A single lysine stands out in this site: it is the only charged side chain in a patch otherwise made of valines, threonines, a few other small or greasy residues, and exposed loop backbone. The target is the PTS sugar transporter subunit IIB from Lactobacillales, a family of proteins that relay phosphate during sugar uptake. Every structure and every binding outcome described here is computed; none has been measured in the laboratory.

Target sequence: MKKILVMCGTGIATSTVVANRIKEYLNKQGLGNNVSISHASISEKMSSLDDYDIILSTTVVPAGIKDKVISAVPLLTGVNAEQVYQEIAKRVKEQ

Starting binder sequence: DDEDDAARFAIYQRFFDAMLEALLKVVDRRRRRGRRDSERDRRLAAIALRQFEEYKDFAKNAGDEDAAEQFEELIEMFKEVLR

Co-folded model of the target and the binder:
Amino acid sequence: MKKILVMCGTGIATSTVVANRIKEYLNKQGLGNNVSISHASISEKMSSLDDYDIILSTTVVPAGIKDKVISAVPLLTGVNAEQVYQEIAKRVKEQ
Amino acid sequence: DDEDDAARFAIYQRFFDAMLEALLKVVDRRRRRGRRDSERDRRLAAIALRQFEEYKDFAKNAGDEDAAEQFEELIEMFKEVLR
């Protein structure tokens, strides 16, 4: 079971859309039962990122966590979205 | 120092979601309509992109190269999407 976190700035609308799109993609890949997807504000989750296996953000992130976080904006725009979906699926399959 | 970094990051977040949502709504309406953006939508997109440019410039002036890069990538993505 992989734990996926989608972070947003101060609102949750974009992280909800991203979480739904990730779930849909993973279901089509047969991986939907392998994941738990949460979404929260970046301020709420900064101290608990180690609880998650895959972290995405719809907003800018501090330099200290940038290497742990995948930008989710492509999943909102549809531009280069497949590359992001494939990276997520790859990480879901790892171990 | 950490207080300056926290204050700067809070500034980045102040209008970020509103501007992102505005841009995404313009993209969605353009996709659904299959035609040019309305004058109102062009103004909304311009306002949102200008705010991201201001965040980018603010980050550069503060030496926050990682944030500036993230804003630049965001701006370039939306300019391409809305071209």

The lysine is Lys66 of the target. Near it lie the loop residues Thr58 to Ala63, and further along are Val73, Pro74, Leu76 and Thr77. The binder is an 83-residue minibinder that meets this surface with helix 1 and helix 3. In the starting model, binder Phe9, Tyr12, Gln13 and Phe16 cover the target's Thr58–Pro62 loop, while Asp17 hydrogen-bonds around Thr10. On helix 3, Asp66 and Glu69 pair with Lys66, Gln70 and Phe71 sit against Val60, and Leu74, Met77 and Phe78 line Val73. This design is the first baseline; a candidate replaces it only if it is predicted to bind better.

### Candidate 1: Leu24→Glu

Leu24→Glu in the binder is expected to leave affinity for the target intact, so the baseline stays. Leu24, on helix 1, rests on target Leu76. Glutamate keeps only light contact with Leu76 and Thr77, a poorer match for a greasy neighbor. Elsewhere, Phe16 gains packing on Val60 and Val73, while Gln13 gives up Thr59 for Val60. The added Phe16 packing may offset what position 24 loses.

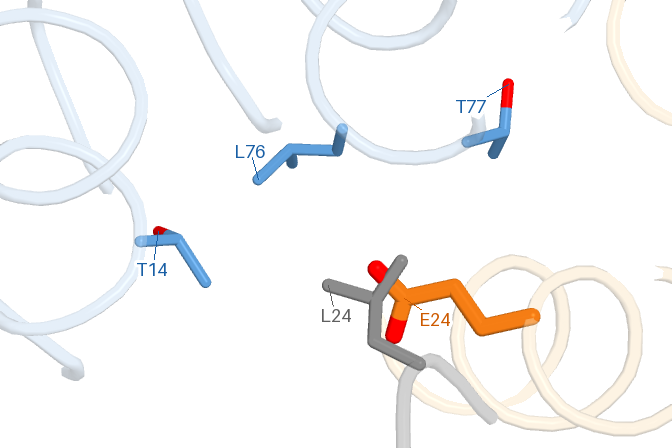
Close-up of Leu24→Glu, with the old side chain gray, the new one orange, and target residues Thr14, Leu76 and Thr77 blue. Here and below, any dashes link polar atoms that lie close in one sampled model; the description keeps to bonds found in a majority of the models.

### Candidate 2: Phe16→Leu

So, the Phe16→Leu variant versus the baseline: the variant is predicted to bind much weaker, and it is dropped. Phe16 lies on helix 1 against target Thr58 and Thr59. Leucine reaches Thr59 and Val60 instead. Tyr12 loses its packing on Val60, Gln13 loses its hydrogen bond to Thr59, and binder Arg31 comes near target Arg21, a like charge. The likeliest reason is that leucine, though still hydrophobic, lacks the broad aromatic ring that covers this loop.

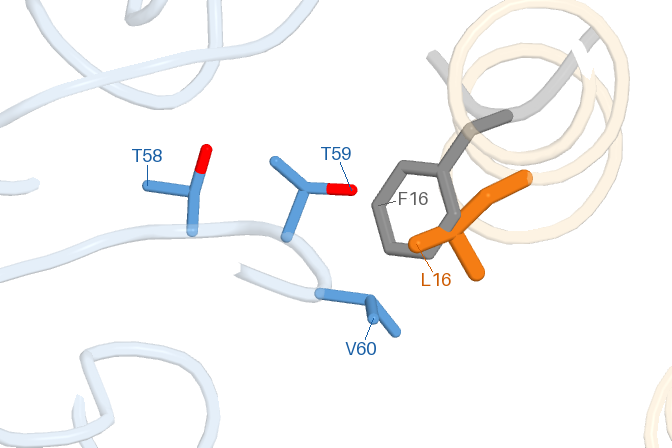
Close-up of Phe16→Leu beside target residues Thr58, Thr59 and Val60.

### Candidate 3: Phe16→Tyr

Our calculations indicate that Phe16→Tyr favors complex formation with the target, and the mutation enters the baseline. The tyrosine still packs on target Thr58 and Thr59, and its side chain adds a hydrogen bond to the backbone of Thr58. Leu24 also picks up packing on Thr77. The inference is simple: tyrosine keeps the ring and adds a polar group where the loop can use one.

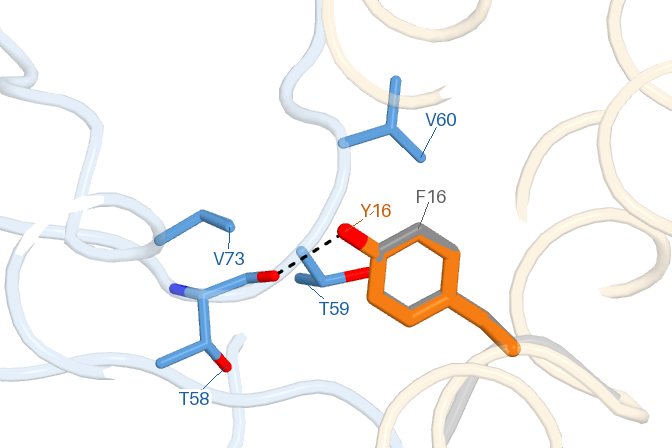
Close-up of Phe16→Tyr beside target residues Thr58, Thr59, Val60 and Val73.

### Candidate 4: Tyr16→Val + Leu20→Ile + Leu24→Arg + Leu74→Met

Predicted affinity class for Tyr16→Val + Leu20→Ile + Leu24→Arg + Leu74→Met: severely compromised. The baseline is unchanged. Val16 keeps Thr59 but loses Thr58 and the hydrogen bond to its backbone. Ile20 trades light touches on Thr14, Thr58 and Leu76 for packing on Val73. Arg24 holds Leu76 but not Thr77, and on helix 3 Met74 adds Thr59 to Val73. Gln13 swaps its hydrogen bond to Thr59 for packing on Gly9. Losing the tyrosine's ring and hydroxyl probably hurts, but the four mutations arrive together and their shares cannot be separated.

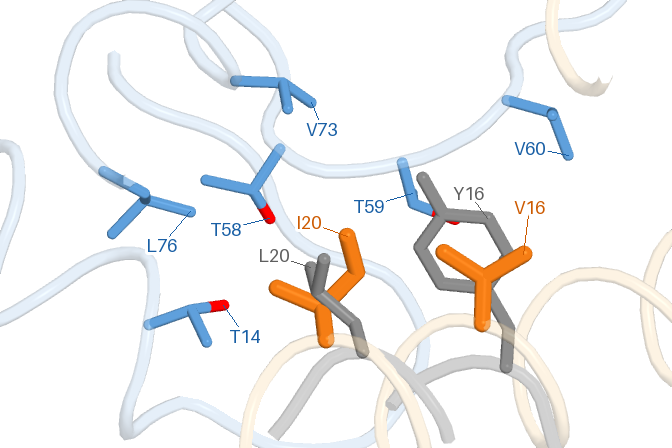
Close-up of Tyr16→Val and Leu20→Ile beside target residues Thr14, Thr58, Thr59, Val60, Val73 and Leu76.

### Candidate 5: Asp2→Gly

Scored the Asp2→Gly variant; predicted verdict: inconsequential. It is not carried forward. Asp2 sits near the start of helix 1 and has no steady contact with the target, and neither does the glycine. The mutation removes a charge and a side chain, but apparently from a place the target does not feel.

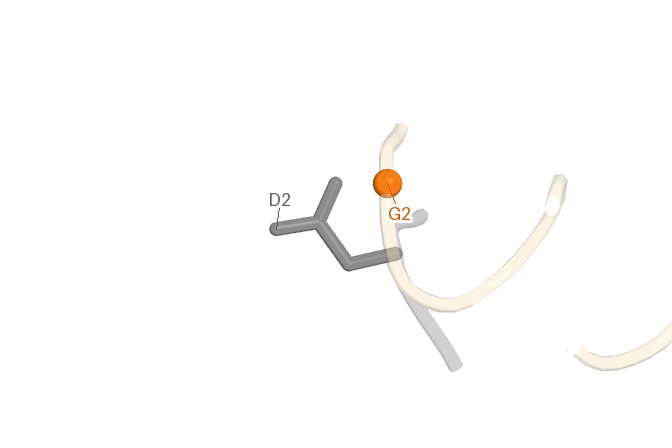
Close-up of Asp2→Gly, where no target residue is close enough to be drawn.

### Candidate 6: Asp66→Ser

Asp66→Ser in the binder is expected to raise affinity for the target, and it joins Phe16→Tyr in the baseline. Asp66, on helix 3, packs on target Ala63 and Lys66 and forms a salt bridge with that lysine. Serine keeps only the Ala63 contact, while Gln70 moves onto Lys66. Giving up a salt bridge might look costly, but Glu69 still pairs with Lys66, so the second acid may be dispensable.

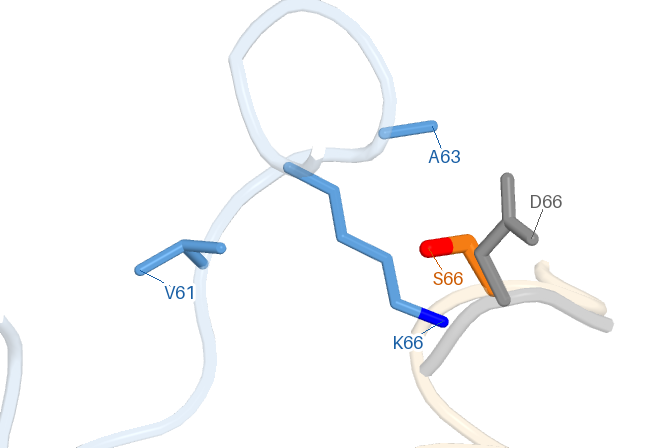
Close-up of Asp66→Ser beside target residues Val61, Ala63 and Lys66.

### Candidate 7: Tyr16→Gln + Asp17→Phe + Ser66→Ala + Glu69→Arg

So, the Tyr16→Gln + Asp17→Phe + Ser66→Ala + Glu69→Arg variant versus the baseline: the variant is predicted to bind weaker, and the baseline holds. Gln16 keeps the hydrogen bond to the Thr58 backbone and packs on Thr59 and Val60. Phe17 makes no steady contact, losing Asp17's hydrogen bonds to Thr10 and to the backbone of Thr10 and Gly11. Ala66 still packs on Ala63. Arg69 loses the salt bridge with Lys66. Tyr12 and Gln13 let go of Val60 and Thr59, although Leu20, Leu23 and Met77 gain packing on Leu76, Thr77 and Val79. Replacing both acids removes favorable polar contacts, a plausible cause, but no single mutation can be blamed.

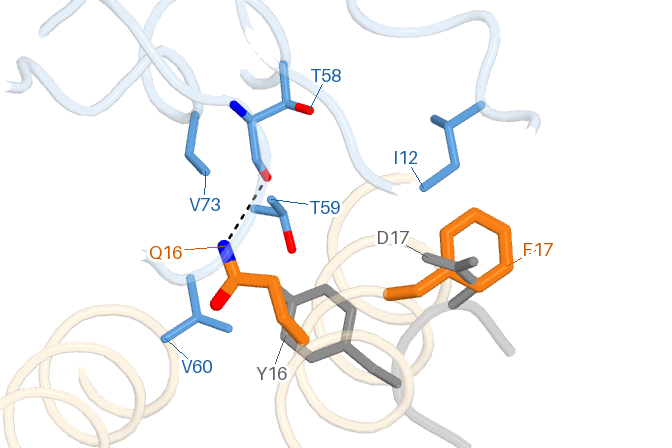
Close-up of Tyr16→Gln and Asp17→Phe, with the old binder laid onto the new pose, beside target residues Ile12, Thr58, Thr59, Val60 and Val73.

### Candidate 8: Phe71→Trp

Our calculations indicate that Phe71→Trp strongly disfavors complex formation with the target, so phenylalanine stays. Position 71 is on helix 3, and both the old and the new ring pack on target Val60. The changes are around it: Tyr12 loses Val60, Met77 loses Thr77, and Gln13 gains Gly9. Tryptophan's extra bulk may crowd its neighbors, though these modest shifts do not fully explain so large a predicted loss.

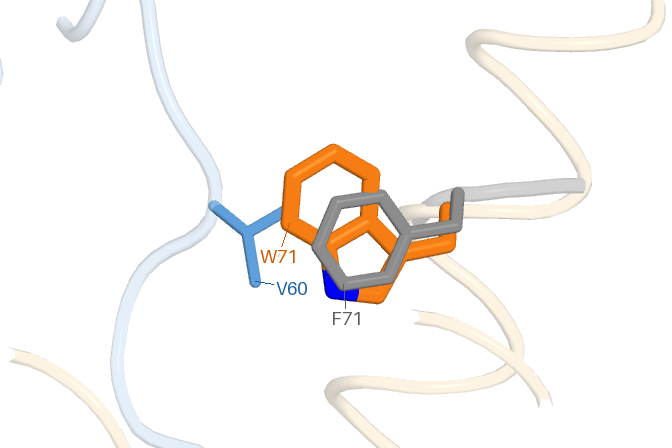
Close-up of Phe71→Trp beside target residue Val60.

### Candidate 9: Phe78→Asn

Predicted affinity class for Phe78→Asn: unaltered. The baseline remains as it was. Phe78, on helix 3, packs on target Val73 and Thr77; the smaller, polar asparagine makes no steady contact. Tyr16 loses its hydrogen bond to the Thr58 backbone but gains packing on Val60 and Val73. Gln13 exchanges its hydrogen bond to Thr59 for packing on Gly9, and Tyr12 leaves Val60. The tyrosine's new hydrophobic contacts may compensate for the missing phenylalanine.

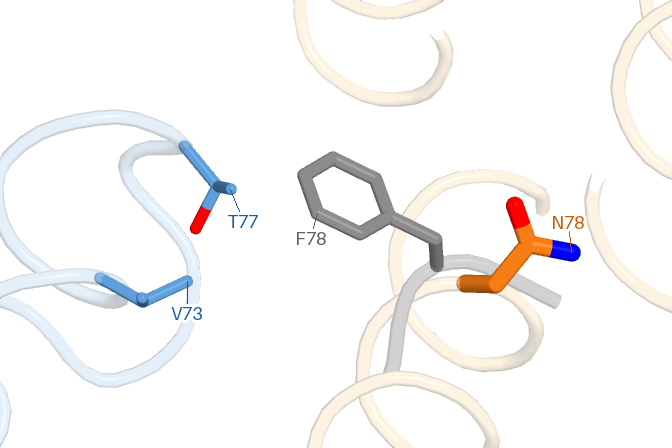
Close-up of Phe78→Asn beside target residues Val73 and Thr77.

### Candidate 10: Glu69→Asp

Scored the Glu69→Asp variant; predicted verdict: inconsequential. Glutamate stays in the baseline. Glu69 forms a salt bridge with target Lys66 from helix 3. Aspartate carries the same charge on a shorter side chain and makes no steady contact. This suggests that the salt bridge contributes little to predicted affinity in this setting.

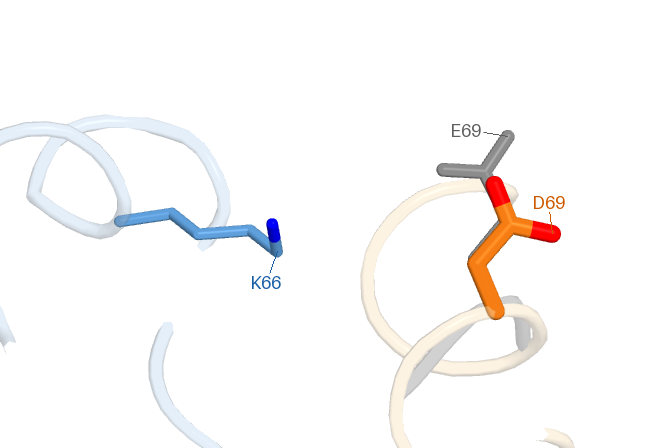
Close-up of Glu69→Asp beside target residue Lys66.

### Candidate 11: Glu80→Gln

Glu80→Gln in the binder is expected to leave affinity for the target intact, and it is not adopted. Glu80 lies late in helix 3 without steady contact with the target. Glutamine is similar in size but uncharged, and it makes no steady contact either. The lost charge seems to have no partner to miss it.

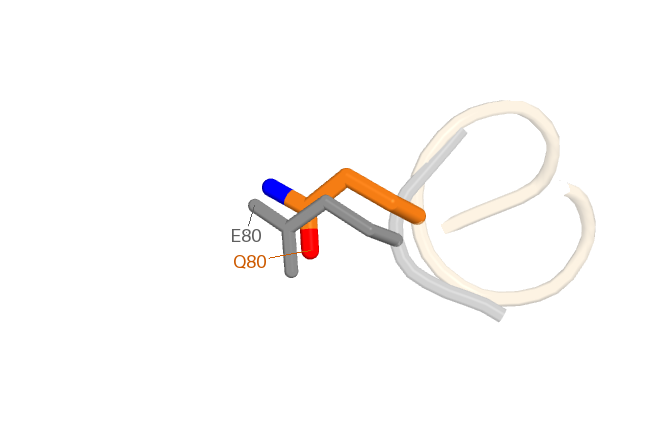
Close-up of Glu80→Gln, where no target residue is close enough to be drawn.

### Candidate 12: Glu76→Asp

So, the Glu76→Asp variant versus the baseline: they are predicted to bind the same, and the baseline is kept. Position 76, also on helix 3, has no steady target contact before or after. The mutation shortens the side chain and preserves its charge, a small change away from the interface.

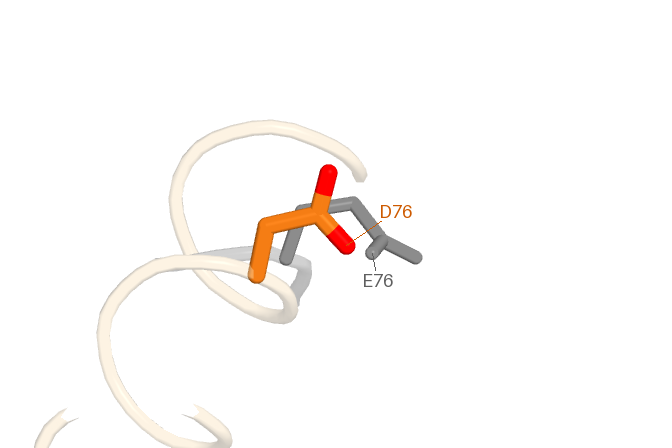
Close-up of Glu76→Asp, where no target residue is close enough to be drawn.

### Candidate 13: Tyr12→Pro + Gln70→Met + Met77→Phe + Val81→Ile

Our calculations indicate that Tyr12→Pro + Gln70→Met + Met77→Phe + Val81→Ile strongly disfavors complex formation with the target. None is kept. The binder shifts on the surface. Pro12 loses Val60, and Met70 packs on Thr59, Val60 and Val73 but gives up Gln70's hydrogen bond to the Val61 backbone and its contact with Lys66. Phe77 trades Val73 for Val79 while holding Thr77, and Ile81 loses Val79. Phe9 leaves Val61 and Pro62. A new salt bridge from binder Asp64 to Lys66 does not rescue the prediction. Proline is a poor fit within a helix and may drive the shift, but the mutations are not isolated.

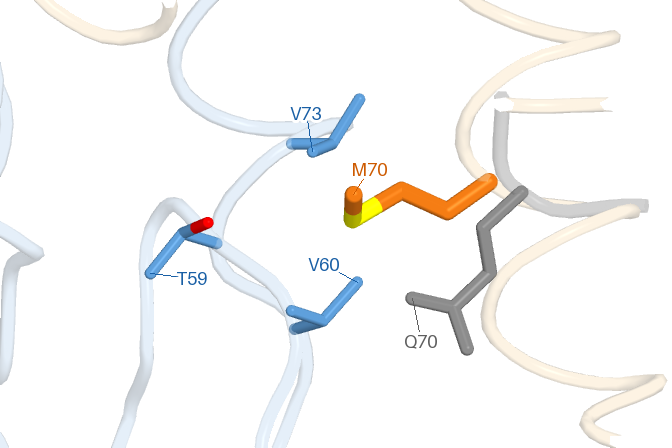
Close-up of Gln70→Met, with the old binder laid onto the new pose, beside target residues Thr59, Val60 and Val73.

### Candidate 14: Leu24→Ala

Predicted affinity class for Leu24→Ala: compromised. Leucine stays. Ala24 still packs on target Leu76 but no longer on Thr77. Leu20 gains Thr14, Thr58 and Leu76, while Gln13 loses Thr59. The smaller side chain probably covers less greasy surface. The contacts do not explain why alanine costs more here than glutamate did against the earlier baseline.

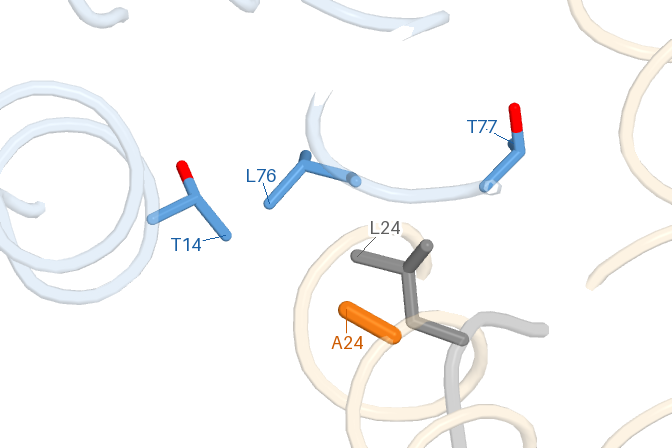
Close-up of Leu24→Ala beside target residues Thr14, Leu76 and Thr77.

### Candidate 15: Asp4→Glu + Ala48→Asp + Phe52→Met + Glu69→Asp

Scored the Asp4→Glu + Ala48→Asp + Phe52→Met + Glu69→Asp variant; predicted verdict: beneficial. All four mutations enter the baseline. Position 4 on helix 1 and positions 48 and 52 on helix 2 have no steady target contact before or after. Asp69 only grazes Lys66, where Glu69 formed a salt bridge. Tyr16 gains packing on Val60 and Val73, and Gln13 moves from Thr59 to Gly9, while Tyr12 loses Val60. Glu69→Asp alone was predicted neutral, so it does not account for the gain by itself; the contacts leave the cause open.

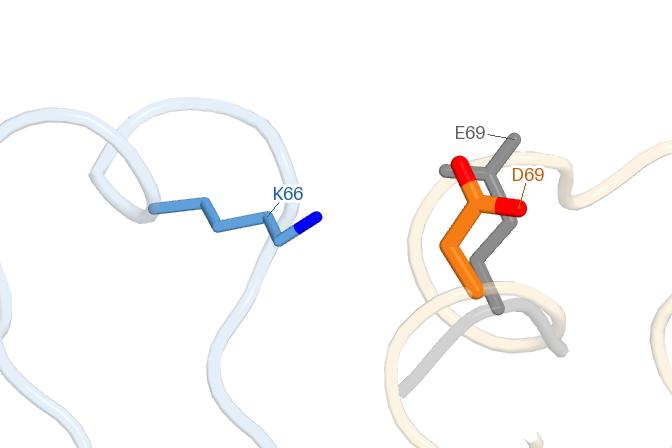
Close-up of Glu69→Asp beside target residue Lys66.

### Candidate 16: Leu20→Trp + Val27→Gln + Met77→Phe + Glu80→Asn

Leu20→Trp + Val27→Gln + Met77→Phe + Glu80→Asn in the binder is expected to lower affinity for the target sharply, and the baseline stands. Trp20 packs on Thr14, Val73, Leu76 and Thr77 and hydrogen-bonds to the Thr58 backbone. Gln27 replaces packing on Thr77 with a hydrogen bond to the Leu76 backbone. Phe77 touches the same residues as Met77, and Asn80 loses Val79. Tyr16 leaves Val73, Asp17 loses its hydrogen bond to Thr59, and Val81 leaves Thr77. The bulky tryptophan may disturb these neighbors, but the group hides each mutation's share.

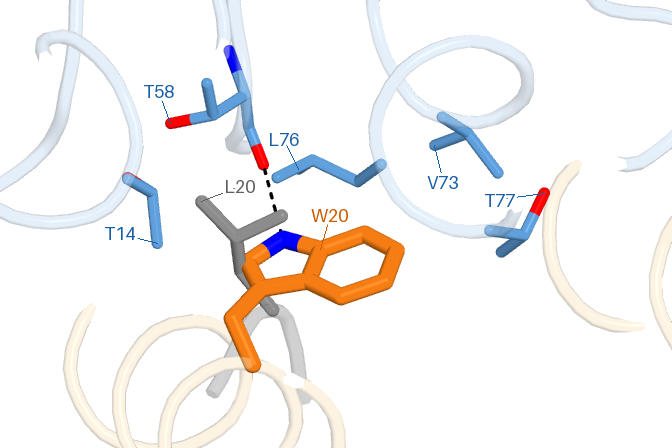
Close-up of Leu20→Trp, with the old binder laid onto the new pose, beside target residues Thr14, Thr58, Val73, Leu76 and Thr77.

### The best design

The overall best is candidate 15, predicted to bind far better than the starting design. It carries Asp4→Glu, Phe16→Tyr, Ala48→Asp, Phe52→Met, Asp66→Ser and Glu69→Asp.

Final binder sequence: DDEEDAARFAIYQRFYDAMLEALLKVVDRRRRRGRRDSERDRRLAAIDLRQMEEYKDFAKNAGDESAADQFEELIEMFKEVLR

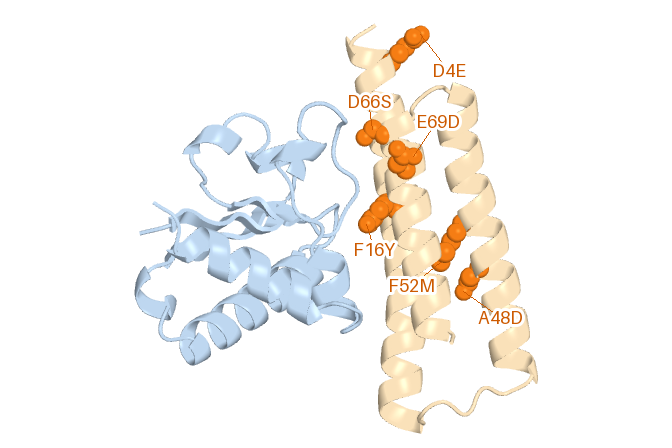
The whole final complex, with the target pale blue, the binder pale orange, and the side chains that differ from the start shown as orange spheres.

### What this target wants from a binder

The predictions favor an aromatic side chain at binder position 16, against the Thr58–Val60 loop and Val73. Tyrosine is preferred to phenylalanine, and leucine is much worse. The tyrosine's hydrogen bond to Thr58 is absent from the final model, so its packing may matter as much.

Around Val73, Leu76 and Thr77, the final model relies on hydrophobic side chains at 20, 23, 24, 27, 74 and 77. Leucine is the safer choice at 24: alanine weakens predicted binding, although glutamate was once neutral. Replacements at 20, 27, 74 and 77 failed only in groups, which is a caution rather than a rule. Position 71 favors phenylalanine over tryptophan, while 78 tolerates even asparagine.

Polar contacts deserve care too. Asp17 hydrogen-bonds to Thr59 and the Thr10 backbone, and Gln70 to the Val61 backbone; both were replaced only in groups that fared worse. Near Lys66, more acid is not automatically better: serine beats aspartate at 66, and shortening Glu69 is neutral alone. Glu73 pairs with the lysine in the final model. Arginine at 69 appeared only in a weaker group, but placing a positive charge near this lysine is a sensible thing to avoid, as is proline within helix 1.